The surface this nanobody covers on BamE, an outer membrane protein assembly factor from an unclassified betaproteobacterium, is formed by a short helix lying against a β-sheet, with a loop running along one edge.

Target sequence: MKLRTSLIATLLLAACASHSGSGLAPGEARREQVQALMGPPALSWKDADGSVQLAYPLGPAGFDTYMVKLGPDGRLQSIANVLDEQTFARIRAGMTKDEVLRLIGPPDYSRSAYFKARDELAWEWRFREIYGNPARFAVLFDATAGSVRNTMILPEHYPKD

Starting nanobody: QVQLVESGGGLVQAGGSLRLSCAASGITYPIPGMAWYRQDPGKQRALVARINILGRTKYDDSVKGRFTISRDNAKNTVHLQMNSLKPEDTAVYYCNALDLIASEDYWGQGTQVTVSS

Predicted complex (target, then binder):
């Protein structure tokens, strides 16, 4: 039996409980197919060239944030987990909150903290480090300027003050 | 190139449990959608459960509360924990993977589940 059917039909049937093959030519998947499968993104960006980036965090307790990239022609180019040390290393002092969100998506806001003595806002993400163990990544902002001061990797369970 | 290999099927008495597993090889990124289908003799394949890359699930009404689908995105594996099995659960079960990046729909060769009364 040939089970190759339209991806559009498969994605529409995600709301109806049946599932069949994609039916799309290679590289034809678009934003609507992504959103039918994965729901609305938590954040989105549109660039001047017409390309689009969508953020899909697994939630505050999750270990992954998937970034979806669509080209200027609207076709899906990639889906990748961005919560890894290579991506974290791209966060530099002076970056804005929006630039950090663009790189690694929204933090676990329930664990955000403000440190009055340093005028510092900390955002935090959970991730799995290279050996697969849970860990946390923190970005520390100047709370007034809204710019990155520093980053750190922390154990999964650590005390907060 | 991409292969889906199912395992964990077999013969079990009613009320028993089985755990089906499926591993995808030949793909290095997490597959956006994975599912289990079943096929009864002379019928078309029917969805049993599906799970997306975010872990959101959908179940056929006949298996809700008894079956649990889960996945490991890093390994591209999907599992179906089948509890409180009934004779009507007897079928060939197929793993399915929806690869939106390649715009492809992959199928395993199937694994037989037989539930005796």
């Amino acid at each position: 039996m040939k089970l190759r059917t339209s991806l559009i039909a498969t994605l529409l049937l995600a709301a109806c409980a049946s599932h069949s093959g994609s039916g799309l030519a290679p590289g034809e998947a678009r934003r609507e197919q992504v959103q039918a499968l994965m729901g609305p993104p938590a954040l989105s960006w549109k660039d001047a060239d017409g390309s689009v980036q969508l953020a899909y965090p697994l939630g505050p307790a999750g270990f992954d944030t998937y970034m979806v990239k669509l080209g200027p022609d609207g076709r899906l180019q990639s889906i990748a987990n961005v919560l890894d040390e290579q991506t974290f290393a791209r966060i530099r002092a002076g970056m804005t909150k929006d630039e950090v969100l663009r790189l690694i998506g929204p933090p676990d806001y329930s664990r955000s903290a403000y440190f009055k003595a340093r005028d510092e806002l900390a955002w935090e993400w959970r991730f799995r480090e290279i050996y697969g163990n849970p860990a946390r990544f923190a970005v520390l902002f100047d709370a007034t300027a809204g710019s990155v001061r520093n980053t750190m990797i922390l154990p999964e369970h650590y005390p907060k003050d | 190139q991409v292969q889906l290999v199912e395992s964990g099927g077999g013969l079990v008495q009613a009320g028993g449990s089985l755990r089906l597993s499926c591993a995808a090889s030949g793909i290095t990124y997490p597959i956006p959608g994975m599912a289990w289908y079943r096929q009864d003799p002379g019928k078309q394949r029917a969805l049993v459960a599906r799970i997306n890359i975010l872990g959101r699930t959908k179940y056929d009404d006949s298996v809700k509360g008894r079956f649990t689908i889960s996945r490991d995105n890093a390994k591209n594996t999907v599992h179906l924990q089948m509890n409180s099995l009934k004779p009507e659960d007897t079928a060939v079960y197929y793993c399915n993977a929806l690869d939106l990046i390649a715009s492809e729909d992959y199928w395993g060769q199937g694994t037989q589940v037989t539930v005796s009364s």

All structures here are predictions, and the binding outcomes are computed from those predicted interfaces, with nothing measured. Residues are numbered sequentially along each chain, not by an antibody scheme.

At the start, the binder's CDR1 sets Pro30 and Pro32 on the target's Tyr66 and Ile79. In CDR2, Ile53 and Leu54 meet target Met38, while Asn52 and Arg56 hydrogen-bond to the helix backbone. CDR3 puts Leu100 between helix and sheet, Ile101 on a strand and Ser103 along the loop. Each design is compared with the parent sequence, the best one up to that point.

The first design is E104K+D105N, in CDR3, where Glu104 grazes target Ser22 and Asp105 skims Ser20 through Ser22. By the model, it is more likely to bind, and it becomes the parent sequence. Lys104 has no steady partner and Asn105 only brushes Ser22, but the binder shifts and its framework Asn73 settles against target Tyr66. Removing two negative charges may help, though the local contacts do not explain the gain or separate the mutations.

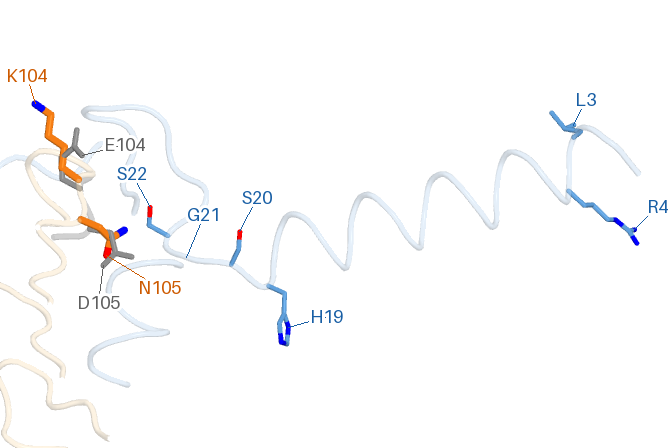
E104K+D105N near target Ser20, Gly21 and Ser22, with old side chains gray, new ones orange and target residues blue. Throughout, dashed lines are the polar contacts of just the one model drawn; the text follows the consensus of the predictions, so the two can differ.

L54R changes a CDR2 leucine that rests on target Met38 and Tyr56. The model makes this design far less likely to bind and cannot place it reliably. Methionine and a tyrosine ring suit a hydrocarbon neighbor, and a partly buried charge is probably costly there. Leu54 stays.

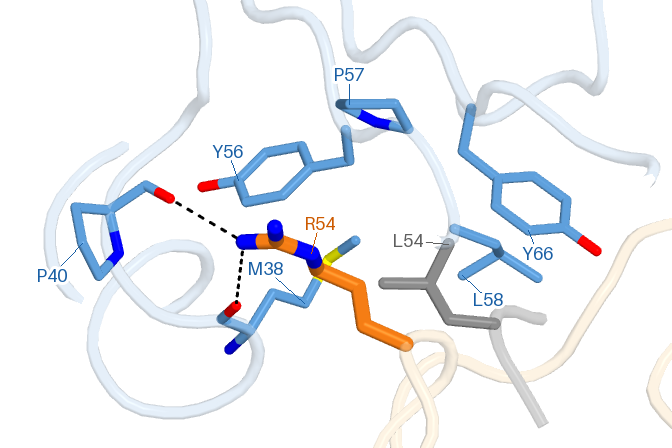
L54R among target Met38, Tyr56, Leu58 and Tyr66.

In CDR3, I101T replaces the isoleucine lying across target Leu76, Ser78 and Ile79. The predicted likelihood of binding is about the same, and the parent sequence is kept. Threonine only skims the strand, and binder Ser103 loses a hydrogen bond to the backbone of target Glu28, while binder Leu54 picks up target Leu58. These changes may offset one another, or close packing at 101 may matter little.

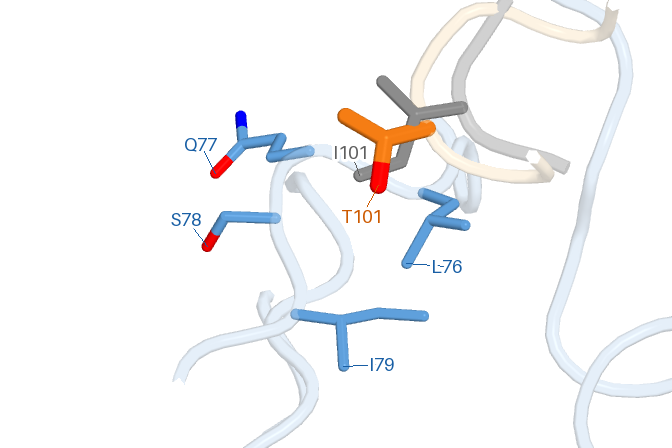
I101T beside target Leu76, Gln77, Ser78 and Ile79.

Next door, L100P alters the leucine that sits against target Ala29, Gln33 and Val34. Binding becomes far less likely in the model, with no dependable pose, so Leu100 is retained. Proline has less reach, lacks an amide hydrogen and restricts the backbone, so it could spoil both the contact and the shape of CDR3.

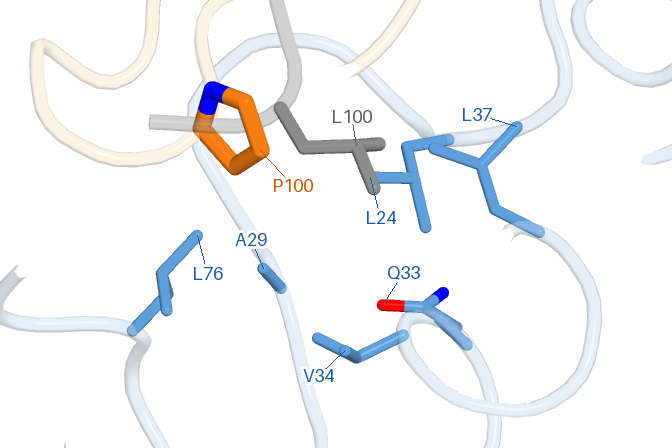
L100P with target Ala29, Gln33, Val34, Leu37 and Leu76.

G33A+I53L pairs a CDR1 glycine that just reaches target Leu37 with a CDR2 isoleucine lying on Met38 and Tyr66. This design is more likely to bind, by the model, and both mutations are carried forward. Ala33 now presses on Leu37, and Leu53 keeps the isoleucine's partners. Binder Pro30, Leu54 and Leu98 gain contact with target Ile79, Leu58 and Leu37 respectively, although binder Asn52 stops packing against Leu37. The added methyl, the relocated branch or both could be improving the nonpolar fit.

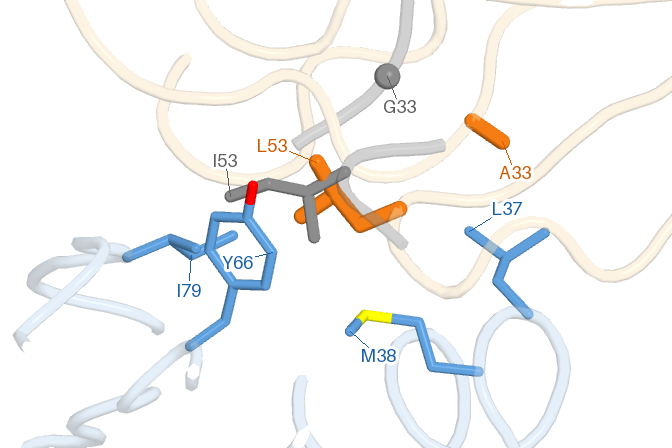
G33A+I53L facing target Leu37, Met38, Tyr66 and Ile79.

A33Y+L53Y puts tyrosines at those same positions, where alanine meets target Leu37 and leucine meets Met38 and Tyr66. The model finds it far less likely to bind, and it is dropped. No trustworthy complex emerges. Two aromatic rings may be too bulky against the helix, though either alone might be responsible.

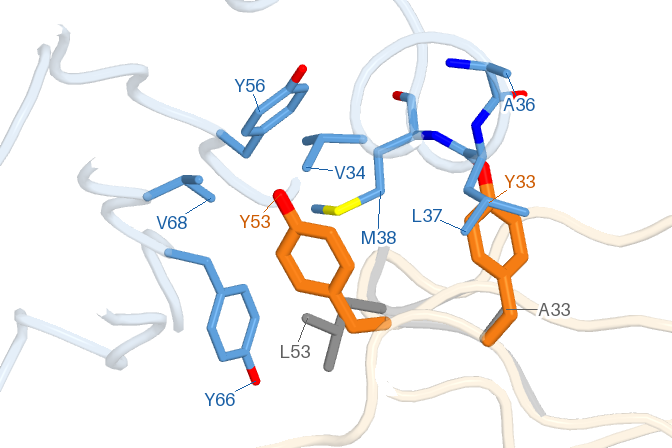
A33Y+L53Y laid onto the parent's pose, near target Leu37, Met38 and Tyr66.

In R50W+L100W, the CDR2 arginine being replaced has no steady target contact, whereas the leucine nestles against target Gln33, Val34 and Leu37. Predicted binding is far less likely, and the parent sequence stands. Without a reliable pose the cause is uncertain. Crowding by an indole at 100 is plausible, but Trp50 cannot be excluded.

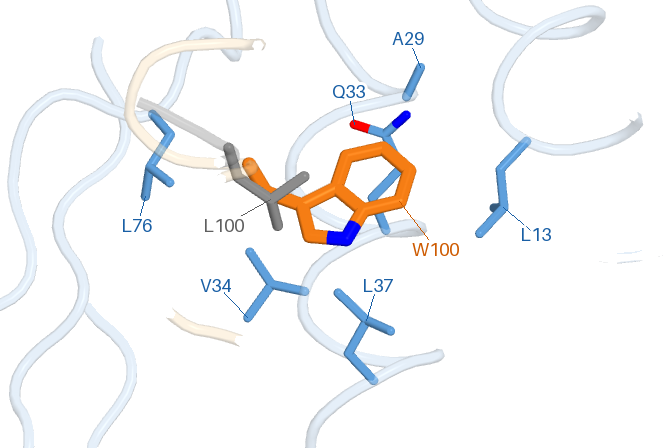
L100W laid onto the parent's pose, among target Gln33, Val34, Leu37 and Leu76.

L53V shortens the binder side chain covering target Met38 and Tyr66. By the model the design is less likely to bind, so leucine remains. Valine still reaches both partners, but the binder moves. Despite some new contacts elsewhere, its Pro30 comes off target Tyr66 and Ile79, and its Asn73 no longer lies against Tyr66. Leucine's length may let these neighbors seat together.

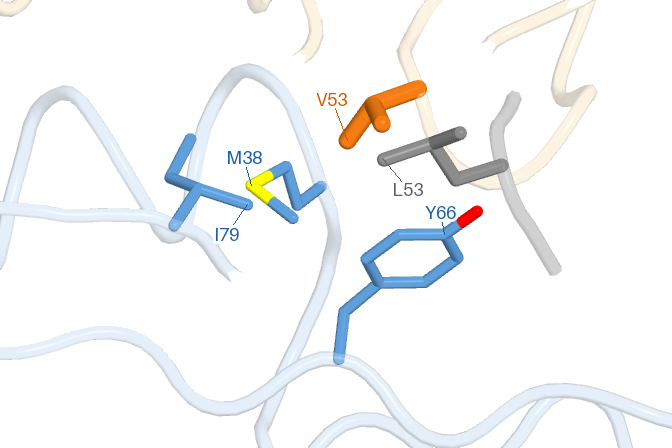
L53V next to target Met38, Tyr66 and Ile79.

L53Q+L100V changes two binder leucines, the first on target Met38 and Tyr66, the second on Gln33, Val34 and Leu37. The pair comes out far less likely to bind in the model and is discarded. Its placement is unresolved. Glutamine brings a polar amide to a greasy patch and valine has less reach toward the helix, so either could do harm.

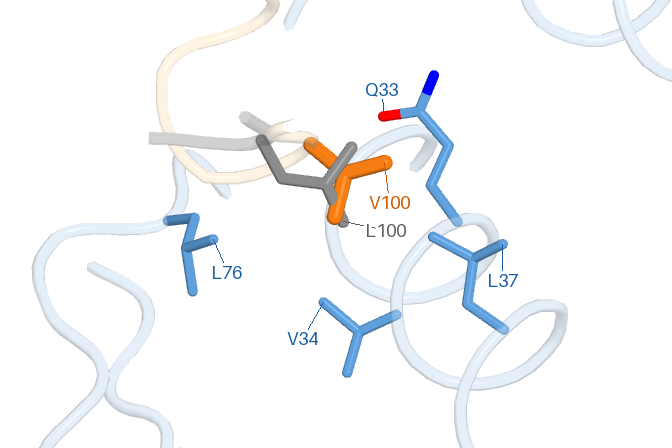
L100V laid onto the parent's pose, with target Gln33, Val34, Leu37 and Leu76.

A33G takes away the binder methyl that leans on target Leu37. The model rates the design about as likely to bind, and the parent sequence keeps Ala33. Glycine only grazes Leu37, and as the pose shifts, binder Asn52 regains packing on that residue while Leu98 loses it. Because this reversion leaves I53L in place, it suggests that Leu53 supplies most of the benefit of G33A+I53L.

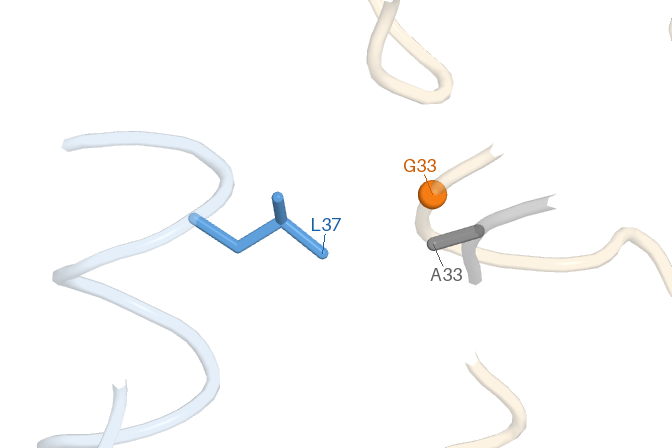
A33G beside target Leu37.

Y29V+L53V combines a CDR1 tyrosine in glancing contact with target Ile79 and the leucine on Met38 and Tyr66. This one is far less likely to bind, by the model, and is set aside. Both valines keep the old contacts, but the binder shifts, losing the packing of Pro30, Asn73 and Leu98 on target Ile79, Tyr66 and Leu37 respectively. The drop exceeds that of L53V alone, so Tyr29 may matter, perhaps by supporting the shape of CDR1.

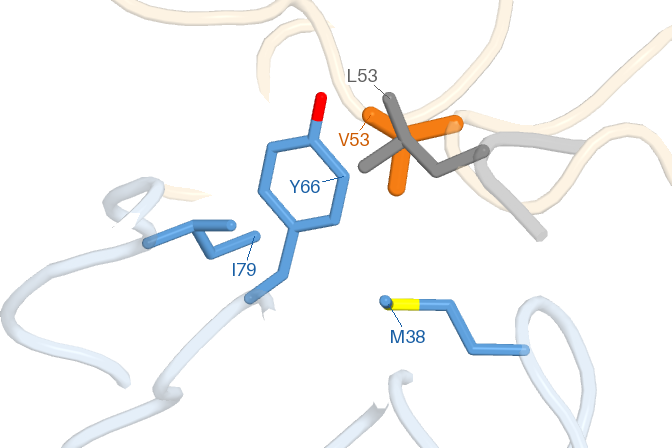
L53V, from Y29V+L53V, with target Met38, Tyr66 and Ile79.

P30N+I101Y acts on the part of the binder facing the sheet, where the proline covers target Tyr66 and Ile79 and the isoleucine covers Leu76 and Ser78. Modelled binding is far less likely, and neither mutation is kept. In the altered pose, Asn30 holds only Tyr66, Tyr101 lies on target Gln77 and Ser78, and binder Asn73 loses its packing against Tyr66. Both positions give up an aliphatic partner, which may account for the loss.

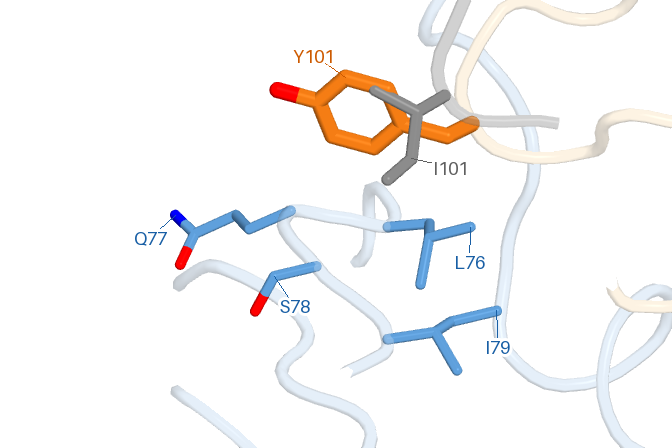
I101Y along target Leu76, Gln77, Ser78 and Ile79.

P32I replaces the other CDR1 proline, which rests on target Ile79. The model judges it more likely to bind, and it becomes the parent sequence. With a shift in pose, Ile32 keeps Ile79 and also reaches target Leu37 and Met38. The larger branched side chain probably helps by bridging the hydrophobic faces of helix and sheet.

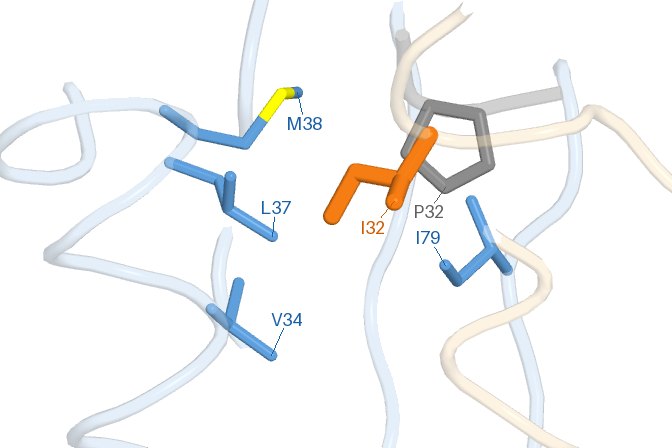
P32I among target Val34, Leu37, Met38 and Ile79.

R50Y+S103N changes an arginine with no steady target partner and a serine that lies against target Leu24 and Pro26 and hydrogen-bonds to Ser22 and Ala25. The computed likelihood of binding is essentially unchanged, so the parent sequence stays. The binder shifts, Tyr50 brushes target Leu37, and Asn103 has no lasting contact. Those hydrogen bonds may be worth little in competition with water, unless the tyrosine compensates for them.

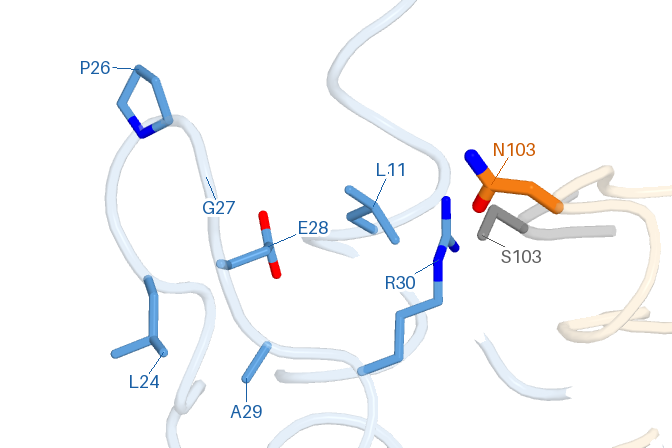
S103N near target Leu24, Pro26, Gly27 and Glu28.

I32L+L53D alters two binder residues that share target Met38, with Ile32 also on Leu37 and Ile79, and Leu53 also on Tyr66. By the model, binding is far less likely, and the design goes no further. There is no reliable pose to inspect. Burying a carboxylate at 53 is the likelier problem, but the change of shape at 32 is not tested alone.

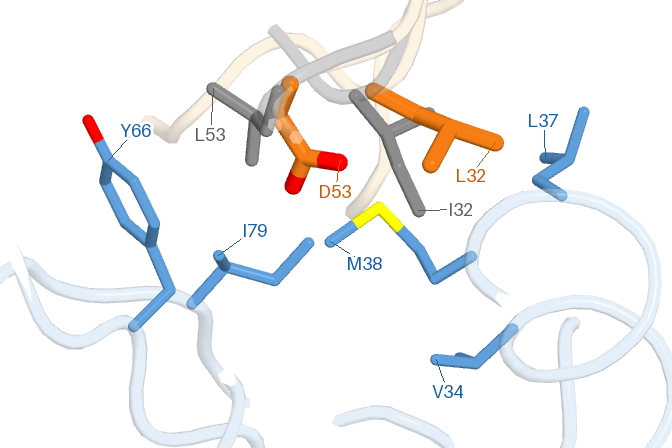
I32L+L53D laid onto the parent's pose, facing target Leu37, Met38, Tyr66 and Ile79.

N52H+L98H centers on target Leu37. Binder Asn52 hydrogen-bonds to its backbone while touching Met38, and binder Leu98 lies against it. The design is predicted to be far less likely to bind and is not retained. His52 contacts Leu37 without the hydrogen bond, and His98 hardly reaches it. Binder Pro30 and Leu100 also lose target Ala80 and Gln33, respectively. The missing bond and the thinner nonpolar cover could both contribute.

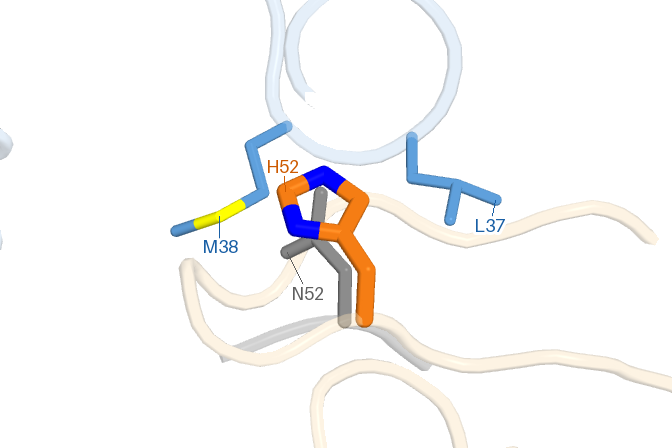
N52H beside target Leu37 and Met38.

P30D+S103Y replaces the proline spanning target Tyr66, Ile79 and Ala80, along with the serine that follows the target loop from Ser22 to Pro26. The model leaves it far less likely to bind, with no settled placement, and the parent sequence holds. Aspartate would bring charge to a nonpolar patch and might loosen CDR1, while tyrosine could crowd the target loop.

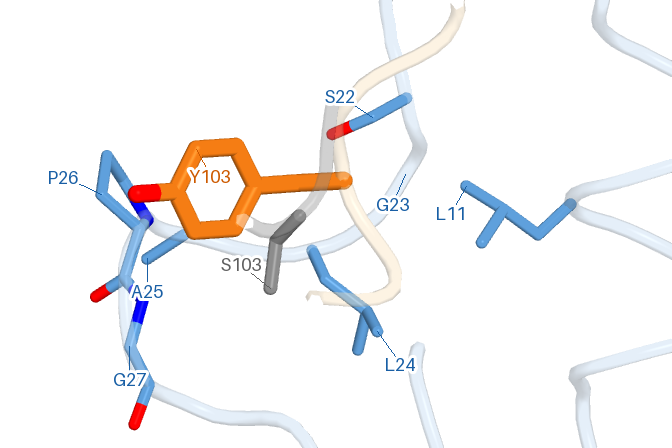
S103Y laid onto the parent's pose, near target Ser22, Leu24, Ala25 and Pro26.

A102P changes a CDR3 alanine that lightly touches target Pro26 and Gly27. It is less likely to bind, by the model, so alanine stays. Pro102 only grazes Gly27, and the pose moves. Binder Tyr29 gains target Ser78, but binder Pro30 and Leu100 lose target Ala80 and Gln33, and binder Ser103 loses its hydrogen bond to Ala25. Proline probably constrains the loop in a way that displaces its neighbors.

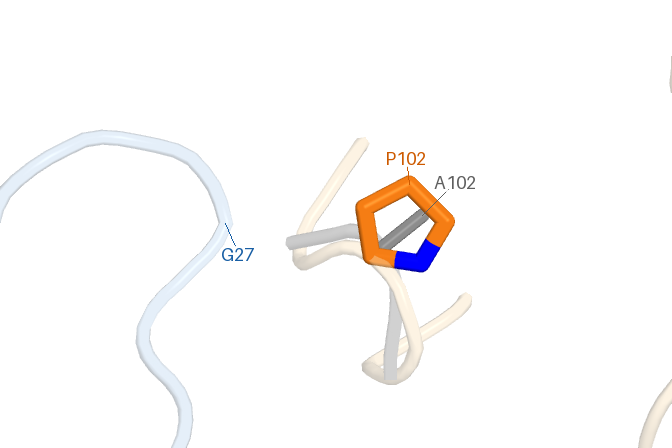
A102P beside target Gly27.

The best design overall is the parent sequence established by P32I. It carries P32I+G33A+I53L+E104K+D105N and, by the model, is far more likely to bind than the starting nanobody, with a confidently predicted interface.

Final nanobody: QVQLVESGGGLVQAGGSLRLSCAASGITYPIIAMAWYRQDPGKQRALVARINLLGRTKYDDSVKGRFTISRDNAKNTVHLQMNSLKPEDTAVYYCNALDLIASKNYWGQGTQVTVSS

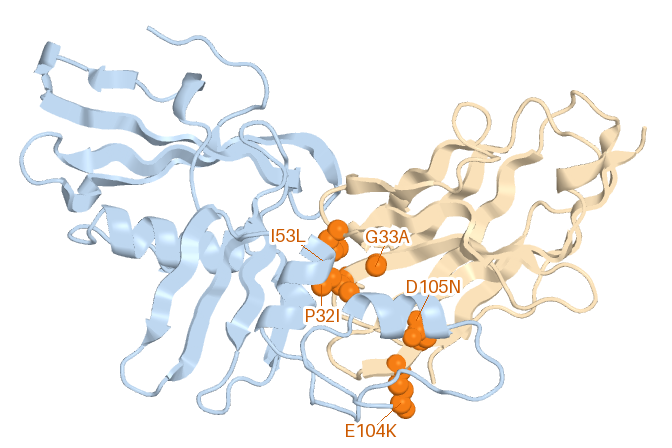
The whole final complex, with the target pale blue, the binder pale orange and side chains that differ from the start as orange spheres.

What the predictions favor on this target is a close aliphatic cover over Leu37 and Met38 of the helix and Tyr56, Tyr66 and Ile79 of the sheet. On the binder, that means an isoleucine at 32 bridging the two, leucines at 53 and 54 around Met38, and a leucine at 100 between the helix and target Leu76. Shape counts as well as hydrophobicity, since leucine at 53 outperforms valine and apparently isoleucine. The binder's Tyr29, Pro30, hydrogen-bonding Asn52 and Leu98 also look worth keeping, although that evidence comes from paired mutations. Its Asn73 adds a hydrogen bond to target Tyr66.

The model is more tolerant at other binder positions, accepting glycine at 33, threonine at 101 and the pair Tyr50 and Asn103, and it prefers Lys104 with Asn105 to the original acids. It disfavors designs that bring charged or polar side chains onto the central hydrophobic patch, put bulky aromatics at 33, 53 or 100, or introduce proline into CDR3 at 100 or 102.